# Mutating a nanobody against a DUF2480 family protein

The target was a DUF2480 family protein from Chlorobiales, possibly a single domain of it.

Target sequence: MDNKALMEFDIQDFLWNGILKESVFREKLEAHNWSQYDGRKVIVKGCGSTPIPTWAYMIVTGYLVQHADKVMYGEACAAVPIFRRAKDTIAADPAENTL

Starting nanobody, numbered sequentially along the chain: QVQLQESGGGLVQAGGSLRLSCAASERTLSNVTVGWFRQGPGKEREFAAAIVWDDGSTYYADSVKGRFTISRDNDKNTVYLQMNSLKPDDTAVYYCAAMVSTEGSGSGGSRLSFYWGQGTQVTVSS

The two are predicted to dock like this:
Amino acid sequence: MDNKALMEFDIQDFLWNGILKESVFREKLEAHNWSQYDGRKVIVKGCGSTPIPTWAYMIVTGYLVQHADKVMYGEACAAVPIFRRAKDTIAADPAENTL
Amino acid sequence: QVQLQESGGGLVQAGGSLRLSCAASERTLSNVTVGWFRQGPGKEREFAAAIVWDDGSTYYADSVKGRFTISRDNDKNTVYLQMNSLKPDDTAVYYCAAMVSTEGSGSGGSRLSFYWGQGTQVTVSS
């Protein structure tokens, strides 16, 4: 079913010169190609020299749940699942087919 | 472990107002962002609003900015979403969510946990 490699999303890549500047962060997120995660499993990382606050993780999650089939936090070997799209369960209303 | 319980959903006329509540079961919240997501009929779940527990900073999706206000009551471990000027497009199941970090401002090695509430239905009639 889903045999594609895990994709990573590193919040550290969306900083401005190593600084979490909210306006720049939000602009970079809005410009990012989120459709690349369609149907994929994504692990969200934030480890690095700049501390990443929980609100940044929540905003990134908001983008990913519209595209990814599964969203996780952490490093690959210790990732914690937080969202999975229902895709193989068929109901009378396909737009509501969740497990 | 955080458990989230939403309440306050219901049926409201377009242009009306509604206030949602999300009670958190944990008595000590630090390094937590609490927010609201919503999922309308036939749509993907989307971010609506969030508040940082420690300092009260707020964040809004463009679609709700100016109409929705998120707030908190520290004594009750409760987050509120005041929804004004409601439109039929605001019809959705509203989910409370919490992102918790046990390491605070730490980098690498932080333990992150994310919790969803069960959802509360908001229906805005034309």

All structures and binding effects described here were predicted by a model, and none should be taken as an experimental result.

## Round 1: T33I + M99V

We begin with two of the binder's loops. T33, in CDR1, lay against target residues T54, W55 and M58, making hydrogen bonds to T54 and to the backbone of W55. M99, in CDR3, touched the target's T54, Y57 and Y73. The double mutation was strongly disfavored by the calculation, and the starting design remained the incumbent.

The model could not place this variant with confidence. Isoleucine is branched like threonine but has no hydroxyl, so lost hydrogen bonding was a plausible cause, though this round alone could not separate the two mutations.

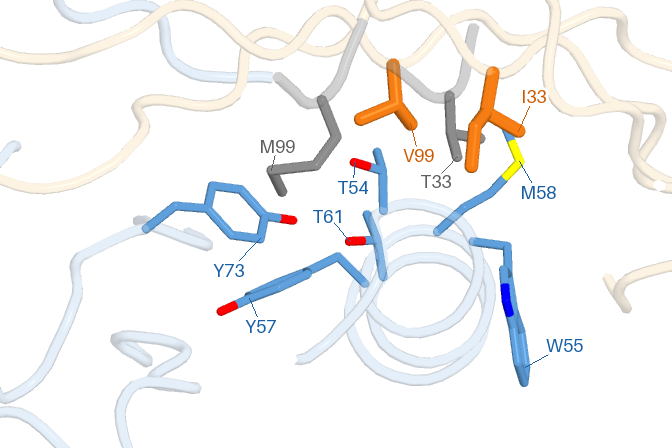
T33I + M99V near target T54, W55, Y57, M58 and Y73, with old side chains in gray, new ones in orange and target residues in blue. Dashes in these pictures mark polar contacts in a single prediction; the text goes by what most predictions agree on, which may be fewer bonds.

## Round 2: Y59S

In CDR2, the binder's Y59 rested its ring on two helical residues of the target, E22 and W55. With serine there, the design was predicted to bind worse.

S59 formed a hydrogen bond to the target's R26 but reached neither former partner. One small polar contact apparently did not make up for the surface the ring had covered.

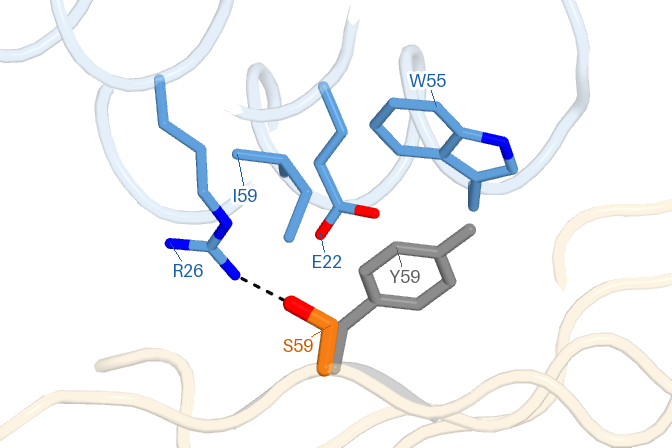
Y59S with target E22, R26, W55 and I59.

## Round 3: M99V

Next came M99V alone, shortening the CDR3 side chain that met target T54, Y57 and Y73. This variant was superior by the score and became the incumbent.

V99 contacted target T54, Y57 and M58. Elsewhere, the backbone of binder R45 gained a hydrogen bond to target Q66, while binder F114 lost touch with target M58. A compact, less flexible side chain may have let the nanobody settle more comfortably on the helix. The result also pointed to T33I as the trouble in round 1.

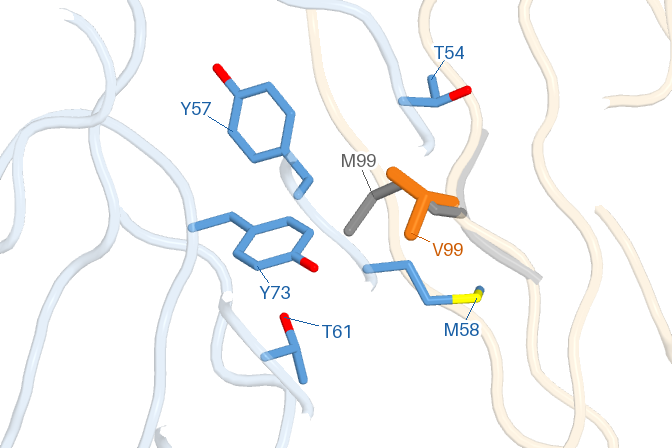
M99V among target T54, Y57, M58, T61 and Y73.

## Round 4: Y59G

Back in CDR2, glycine replaced the tyrosine that leaned on target E22 and W55. The mutation was expected to reduce affinity sharply.

No reliable binding arrangement emerged. Glycine offers neither a ring for packing nor a side chain for hydrogen bonding, and its added flexibility may also have loosened this part of the binder.

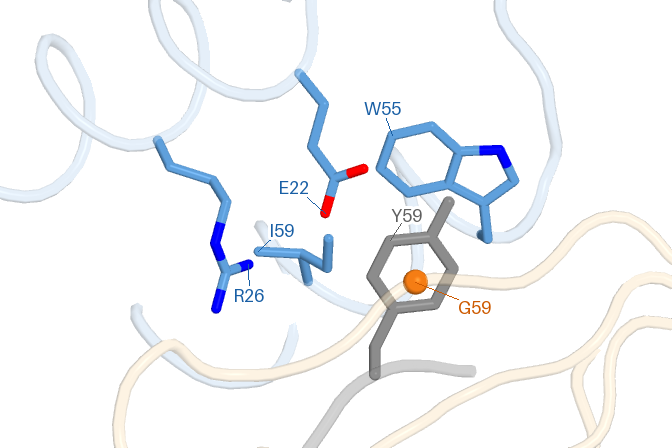
Y59G beside target E22, R26, W55 and I59.

## Round 5: N31Q + V99Y

The binder's N31, in CDR1, only grazed target T54, whereas V99 sat against T54, Y57 and M58. Enlarging both gave a design that was inferior to the incumbent by the score.

Notice that both new residues gained contacts. Q31 lay on target P53 and T54, and Y99 kept valine's partners while reaching I82 and hydrogen bonding to T61. Binder F114, however, lost its contact with target T61. The tyrosine may have crowded its neighbor, although a cost from Q31 could not be excluded.

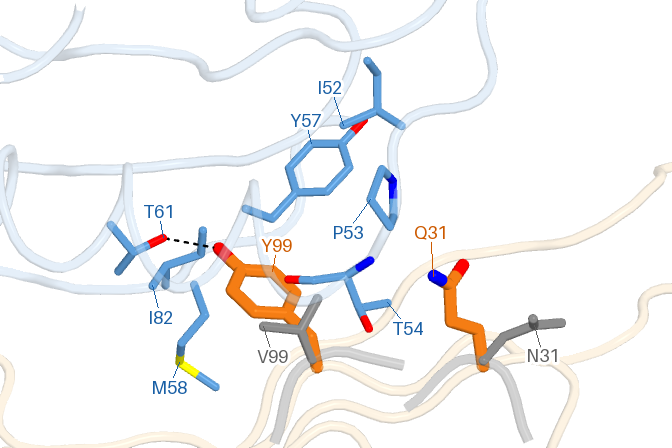
N31Q + V99Y with target P53, T54, Y57, M58, T61 and I82.

## Round 6: V99P

Proline then took the place of V99, the binder's contact with target T54, Y57 and M58. The calculation heavily disfavored it.

The nanobody shifted on the target. P99 still touched T54 and M58 but not Y57, and the hydrogen bond from binder R45 to target Q66 disappeared. Proline is close to valine in size, so its restricted backbone and missing amide hydrogen were the likelier problems.

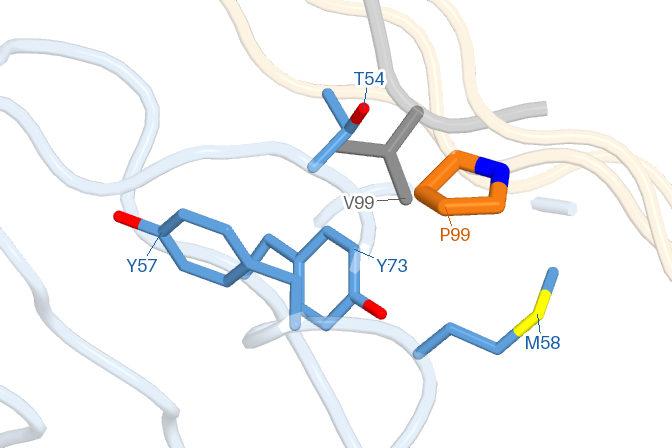
V99P with target T54, Y57, M58 and Y73.

## Round 7: V99W + V100T

This round changed adjacent CDR3 residues: V99, nestled against target T54, Y57 and M58, and V100, which just brushed T54. The variant was predicted to bind far worse.

Its position on the target was too uncertain to yield contacts. Tryptophan was probably too bulky for a site that suited valine, in keeping with the tyrosine result, but neither large ring was tested alone.

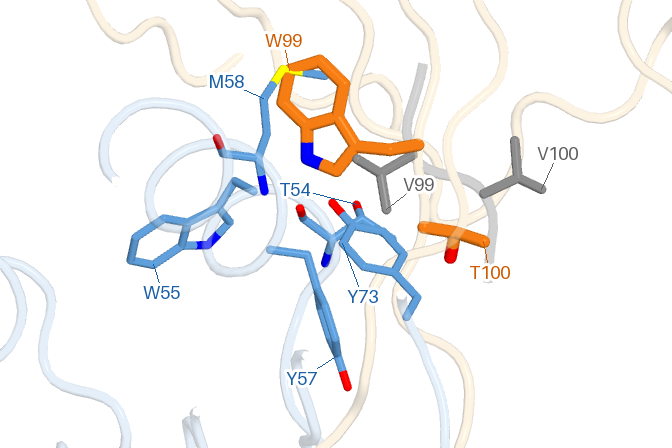
V99W + V100T laid onto the earlier design's pose, with target T54, W55, Y57, M58 and Y73.

## Round 8: N31Y + Y59H

Here the binder's N31, at the margin of target T54, became tyrosine, and Y59, on target E22 and W55, became histidine. By the score, the pair was greatly inferior to the incumbent.

Again the model found no convincing placement. The new CDR1 ring might have obstructed docking, or the smaller, more polar histidine might have served poorly beside W55. Nothing distinguished these explanations.

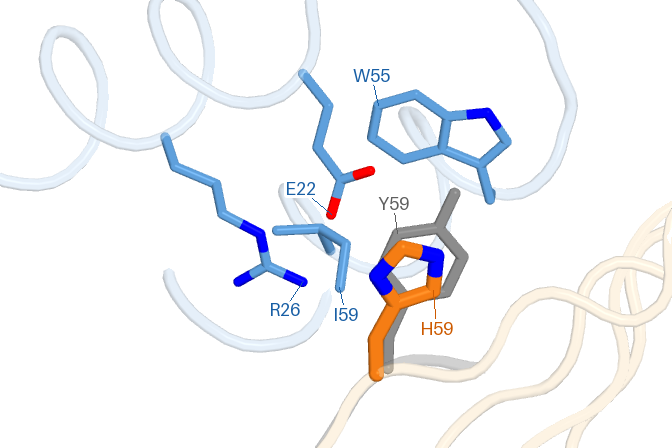
Y59H laid onto the earlier design's pose, near target E22, R26, W55 and I59.

## Round 9: Y59N

Asparagine was the next substitute for the binder ring that covered target E22 and W55. Predicted binding was about the same, and the incumbent stayed.

Like serine, N59 hydrogen bonded to target R26, but it also packed against target I59. Binder F37 meanwhile lost contact with target T61. The extra packing may explain why asparagine held its ground where serine had not. An aromatic ring was evidently not essential here.

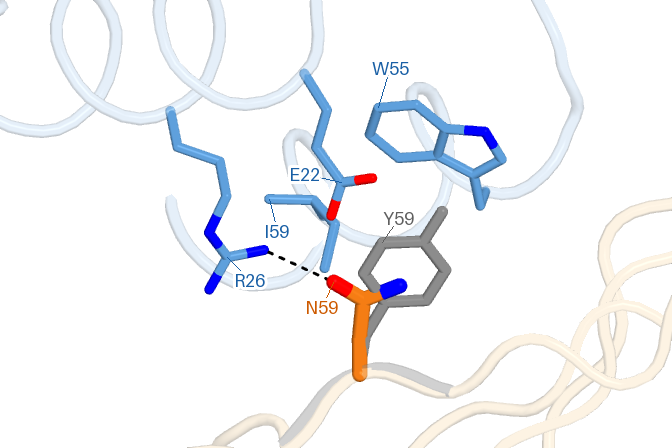
Y59N with target E22, R26, W55 and I59.

## Round 10: T33M + V52W

Both of these binder residues touched target W55: V52 from CDR2, and T33 as part of its network with T54, W55 and M58. A large drop in affinity was expected from the two mutations together.

The complex could not be modelled with confidence. Methionine removed the hydroxyl, and both replacements added bulk around the same target tryptophan. Either could have been enough to disrupt the fit.

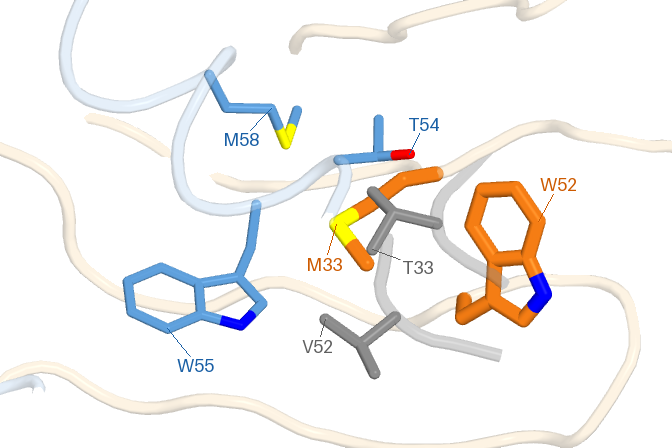
T33M + V52W around target T54, W55 and M58.

## Round 11: E103R + F114L

In CDR3, E103 had no consistent partner on the target, while F114 bridged helical T61 and the strand residues Y73 and I82. The calculation favored this pair of mutations, and the variant took over as incumbent, carrying M99V with it.

L114 kept all of phenylalanine's partners, R103 still made no lasting contact, and binder Y59 gained a hydrogen bond to target W55. Leucine may have fitted more easily between helix and strands, or the charge reversal may have acted indirectly. Neither mutation could be credited alone.

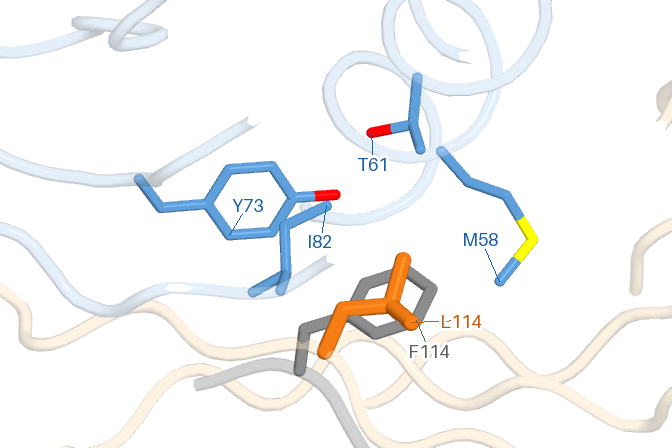
F114L among target M58, T61, Y73 and I82.

## Round 12: T33L

Leucine replaced the CDR1 threonine that hydrogen bonded to target T54 and W55 and packed against M58. The design was predicted to bind much worse than the new incumbent.

The nanobody docked differently, with L33 farther along the helix, on target M58 and T61, and without threonine's hydrogen bonds. This suggested that the small polar side chain had helped set the alignment of the whole binder.

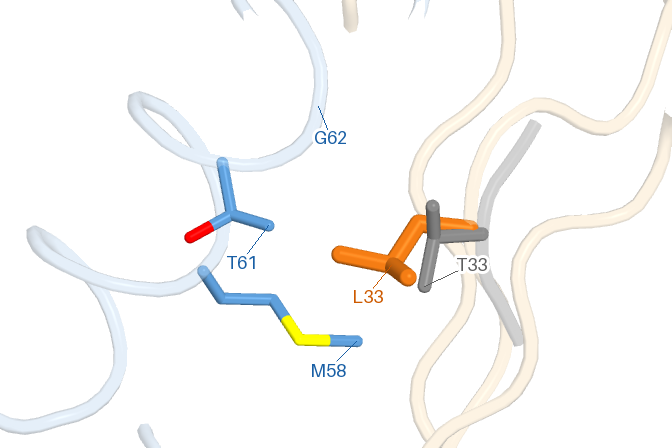
T33L with target M58, T61 and G62, the old binder laid onto the new pose.

## Round 13: T33L + L114M

The same mutation at T33, the partner of target T54, W55 and M58, was now combined with methionine at binder L114, which touched target T61, Y73 and I82. This variant was far inferior by the score.

The binding mode was again altered. L33 met target M58 and T61, and M114 lay on W55, M58 and I59, away from the strands. Since T33L alone had been so costly, little could be concluded about methionine.

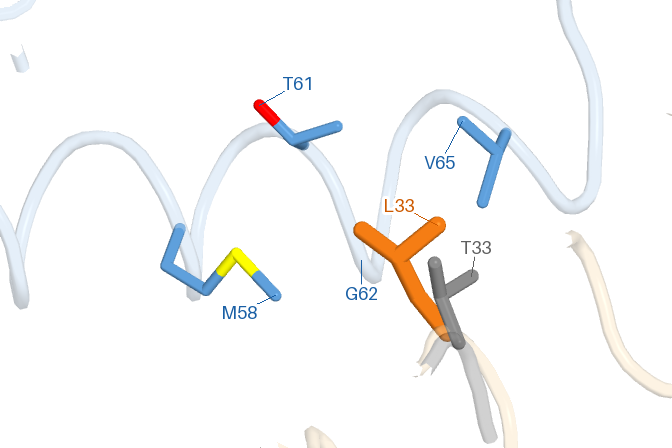
T33L with target M58, T61, G62 and V65, the old binder laid onto the new pose.

## Round 14: Y59W + S101E

By now the binder's Y59 both packed against target E22 and W55 and hydrogen bonded to W55. S101, in CDR3, only skimmed target T54. Mutating the two left expected affinity essentially unchanged, so the incumbent was kept.

W59 spread over target E22, R26, W55 and I59 and hydrogen bonded to E22, while E101 remained peripheral. There seemed to be room for a larger ring, but its wider footprint brought no net gain in this pairing.

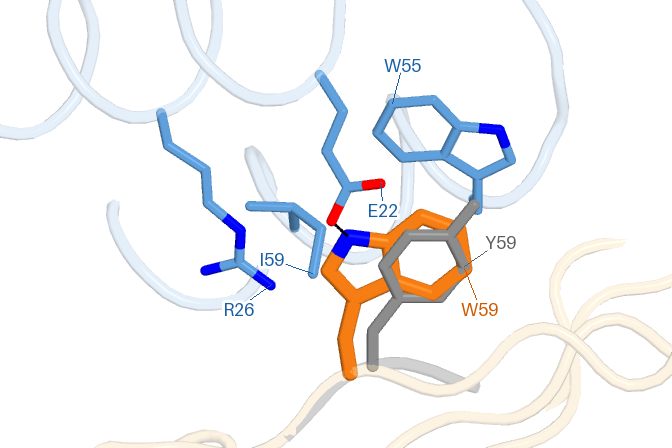
Y59W with target E22, R26, W55 and I59.

## Round 15: T33I

Isoleucine was now tried alone at binder T33, with its hydrogen bonds to target T54 and W55 and its packing on M58. It was strongly disfavored by the calculation.

As in round 1, no trustworthy complex was obtained. Keeping threonine's branched shape was not enough. The site probably required the hydroxyl, the small size, or both.

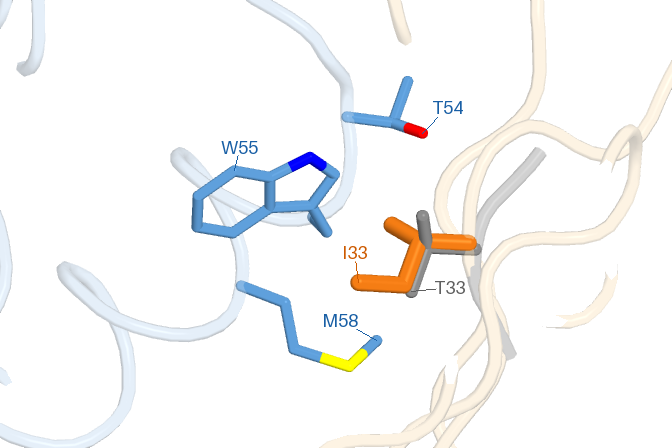
T33I laid onto the earlier design's pose, against target T54, W55 and M58.

## Round 16: Y59F

This mutation removed just the hydroxyl from binder Y59, which lay on target E22 and W55 and hydrogen bonded to the latter. The variant was roughly level with the incumbent by the score and was not adopted.

F59 preserved the packing and gave up the hydrogen bond. That bond therefore appeared to be worth little, and was unlikely to account for the gain in round 11.

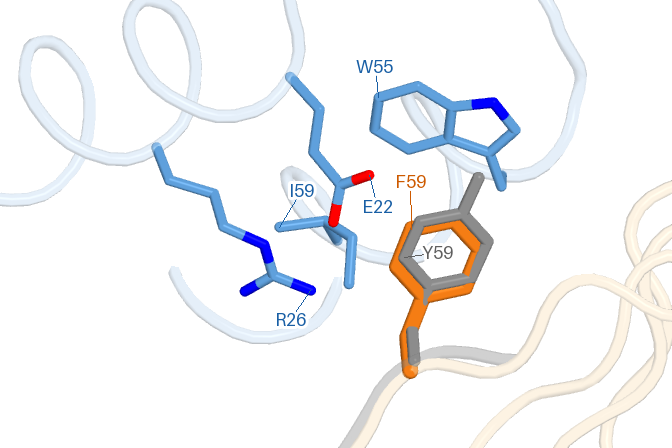
Y59F beside target E22, R26, W55 and I59.

## Round 17: T33Q + Y59W

Glutamine replaced binder T33, on target T54, W55 and M58, and tryptophan replaced binder Y59, on target E22 and W55. The combination was expected to reduce affinity severely.

The model settled on no dependable arrangement. Because W59 had been tolerated in round 14, suspicion fell on Q33. Glutamine can form hydrogen bonds, but its polar group probably sat too far from the backbone to stand in for threonine's.

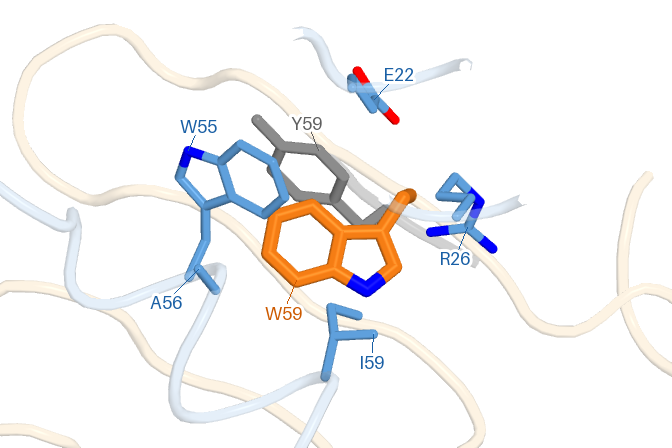
Y59W laid onto the earlier design's pose, with target E22, R26, W55, A56 and I59.

## Round 18: Y59K

Lysine brought a positive charge to binder position 59, where tyrosine had contacted target E22 and W55. The design was predicted to bind about as well as the incumbent, which stayed in place.

K59 kept both packing partners and formed a salt bridge with E22. Its long hydrocarbon stem seemed to substitute for the ring, while the cost of taking the charges out of water may have offset their attraction.

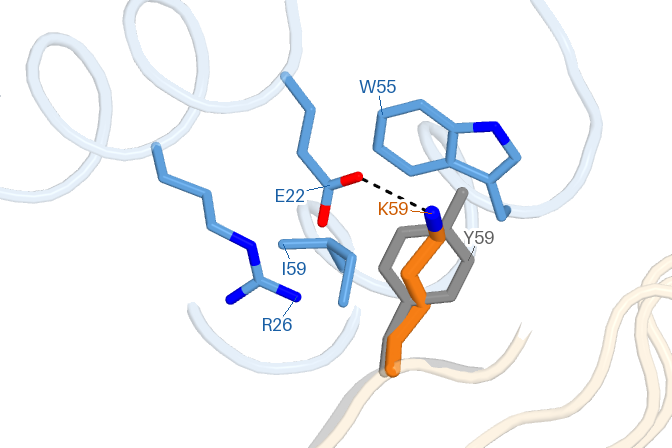
Y59K with target E22, R26, W55 and I59.

## Round 19: T102L + L112P

Within CDR3, T102 had no regular contact with the target, and L112 rested on target Y57 and Y73. The calculation showed no real preference between this variant and the incumbent, so neither mutation was carried forward.

P112 retained both tyrosine partners, and L102 found none. Binder Y59 lost its hydrogen bond to target W55, and binder V99 lost a contact it had acquired with target Y73. Proline often packs well against aromatic rings, which may be why it was accommodated here.

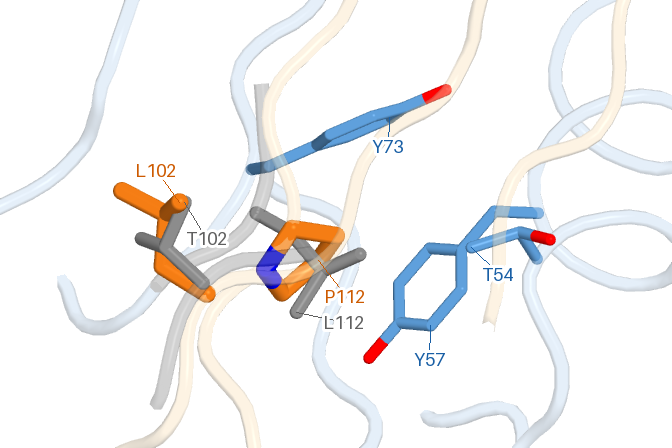
T102L + L112P with target T54, Y57 and Y73.

## The resulting design: M99V + E103R + F114L

The best design overall was the incumbent from round 11. It was predicted to bind better than the starting nanobody, with moderate confidence in the modelled interface.

Final sequence: QVQLQESGGGLVQAGGSLRLSCAASERTLSNVTVGWFRQGPGKEREFAAAIVWDDGSTYYADSVKGRFTISRDNDKNTVYLQMNSLKPDDTAVYYCAAVVSTRGSGSGGSRLSLYWGQGTQVTVSS

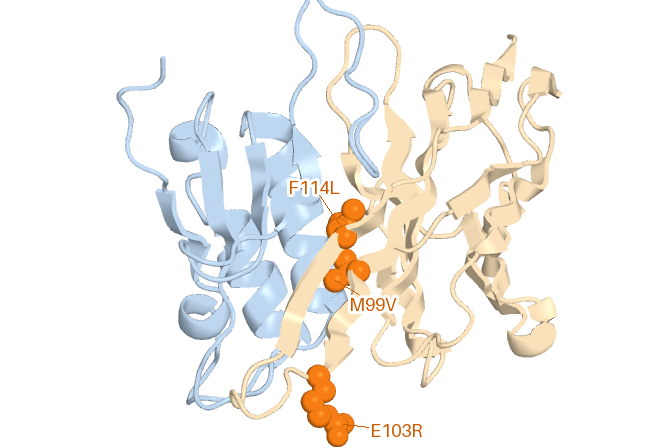
The whole final complex, with the target in pale blue, the binder in pale orange and side chains that differ from the start as orange spheres.

## What this target wants from a binder

The predictions favored a binder aligned on the target helix running from T54 to Q66, with threonine at binder position 33 hydrogen bonding to T54 and the W55 backbone. Every variant that put a larger residue there, polar or not, fared far worse.

In CDR3, they favored compact valine at 99, against target T54, M58 and Y73, over methionine. Proline was disfavored there, as were the paired mutations that introduced large rings. Nonpolar side chains at 112 and 114 covered target Y57, T61, Y73 and I82, with the advantage of L114 seen only alongside R103.

Binder position 59 was more forgiving. Tyrosine, phenylalanine, lysine, asparagine and, in one pairing, tryptophan came out alike, each packing on target W55 or I59. The calculation argued against shrinking it to serine or glycine, and left histidine in doubt.

The framework also carried the modelled interface. Binder F37 and F47 covered the helix from target M58 to V65, E44 formed a salt bridge with target R85, and W116 hydrogen bonded to the backbone of target I82. These residues were never mutated, so their importance was inferred from contacts alone. Overall, the predictions favored keeping T33 and refining the nonpolar fit nearby, while extra bulk or extra contacts gave no advantage in themselves.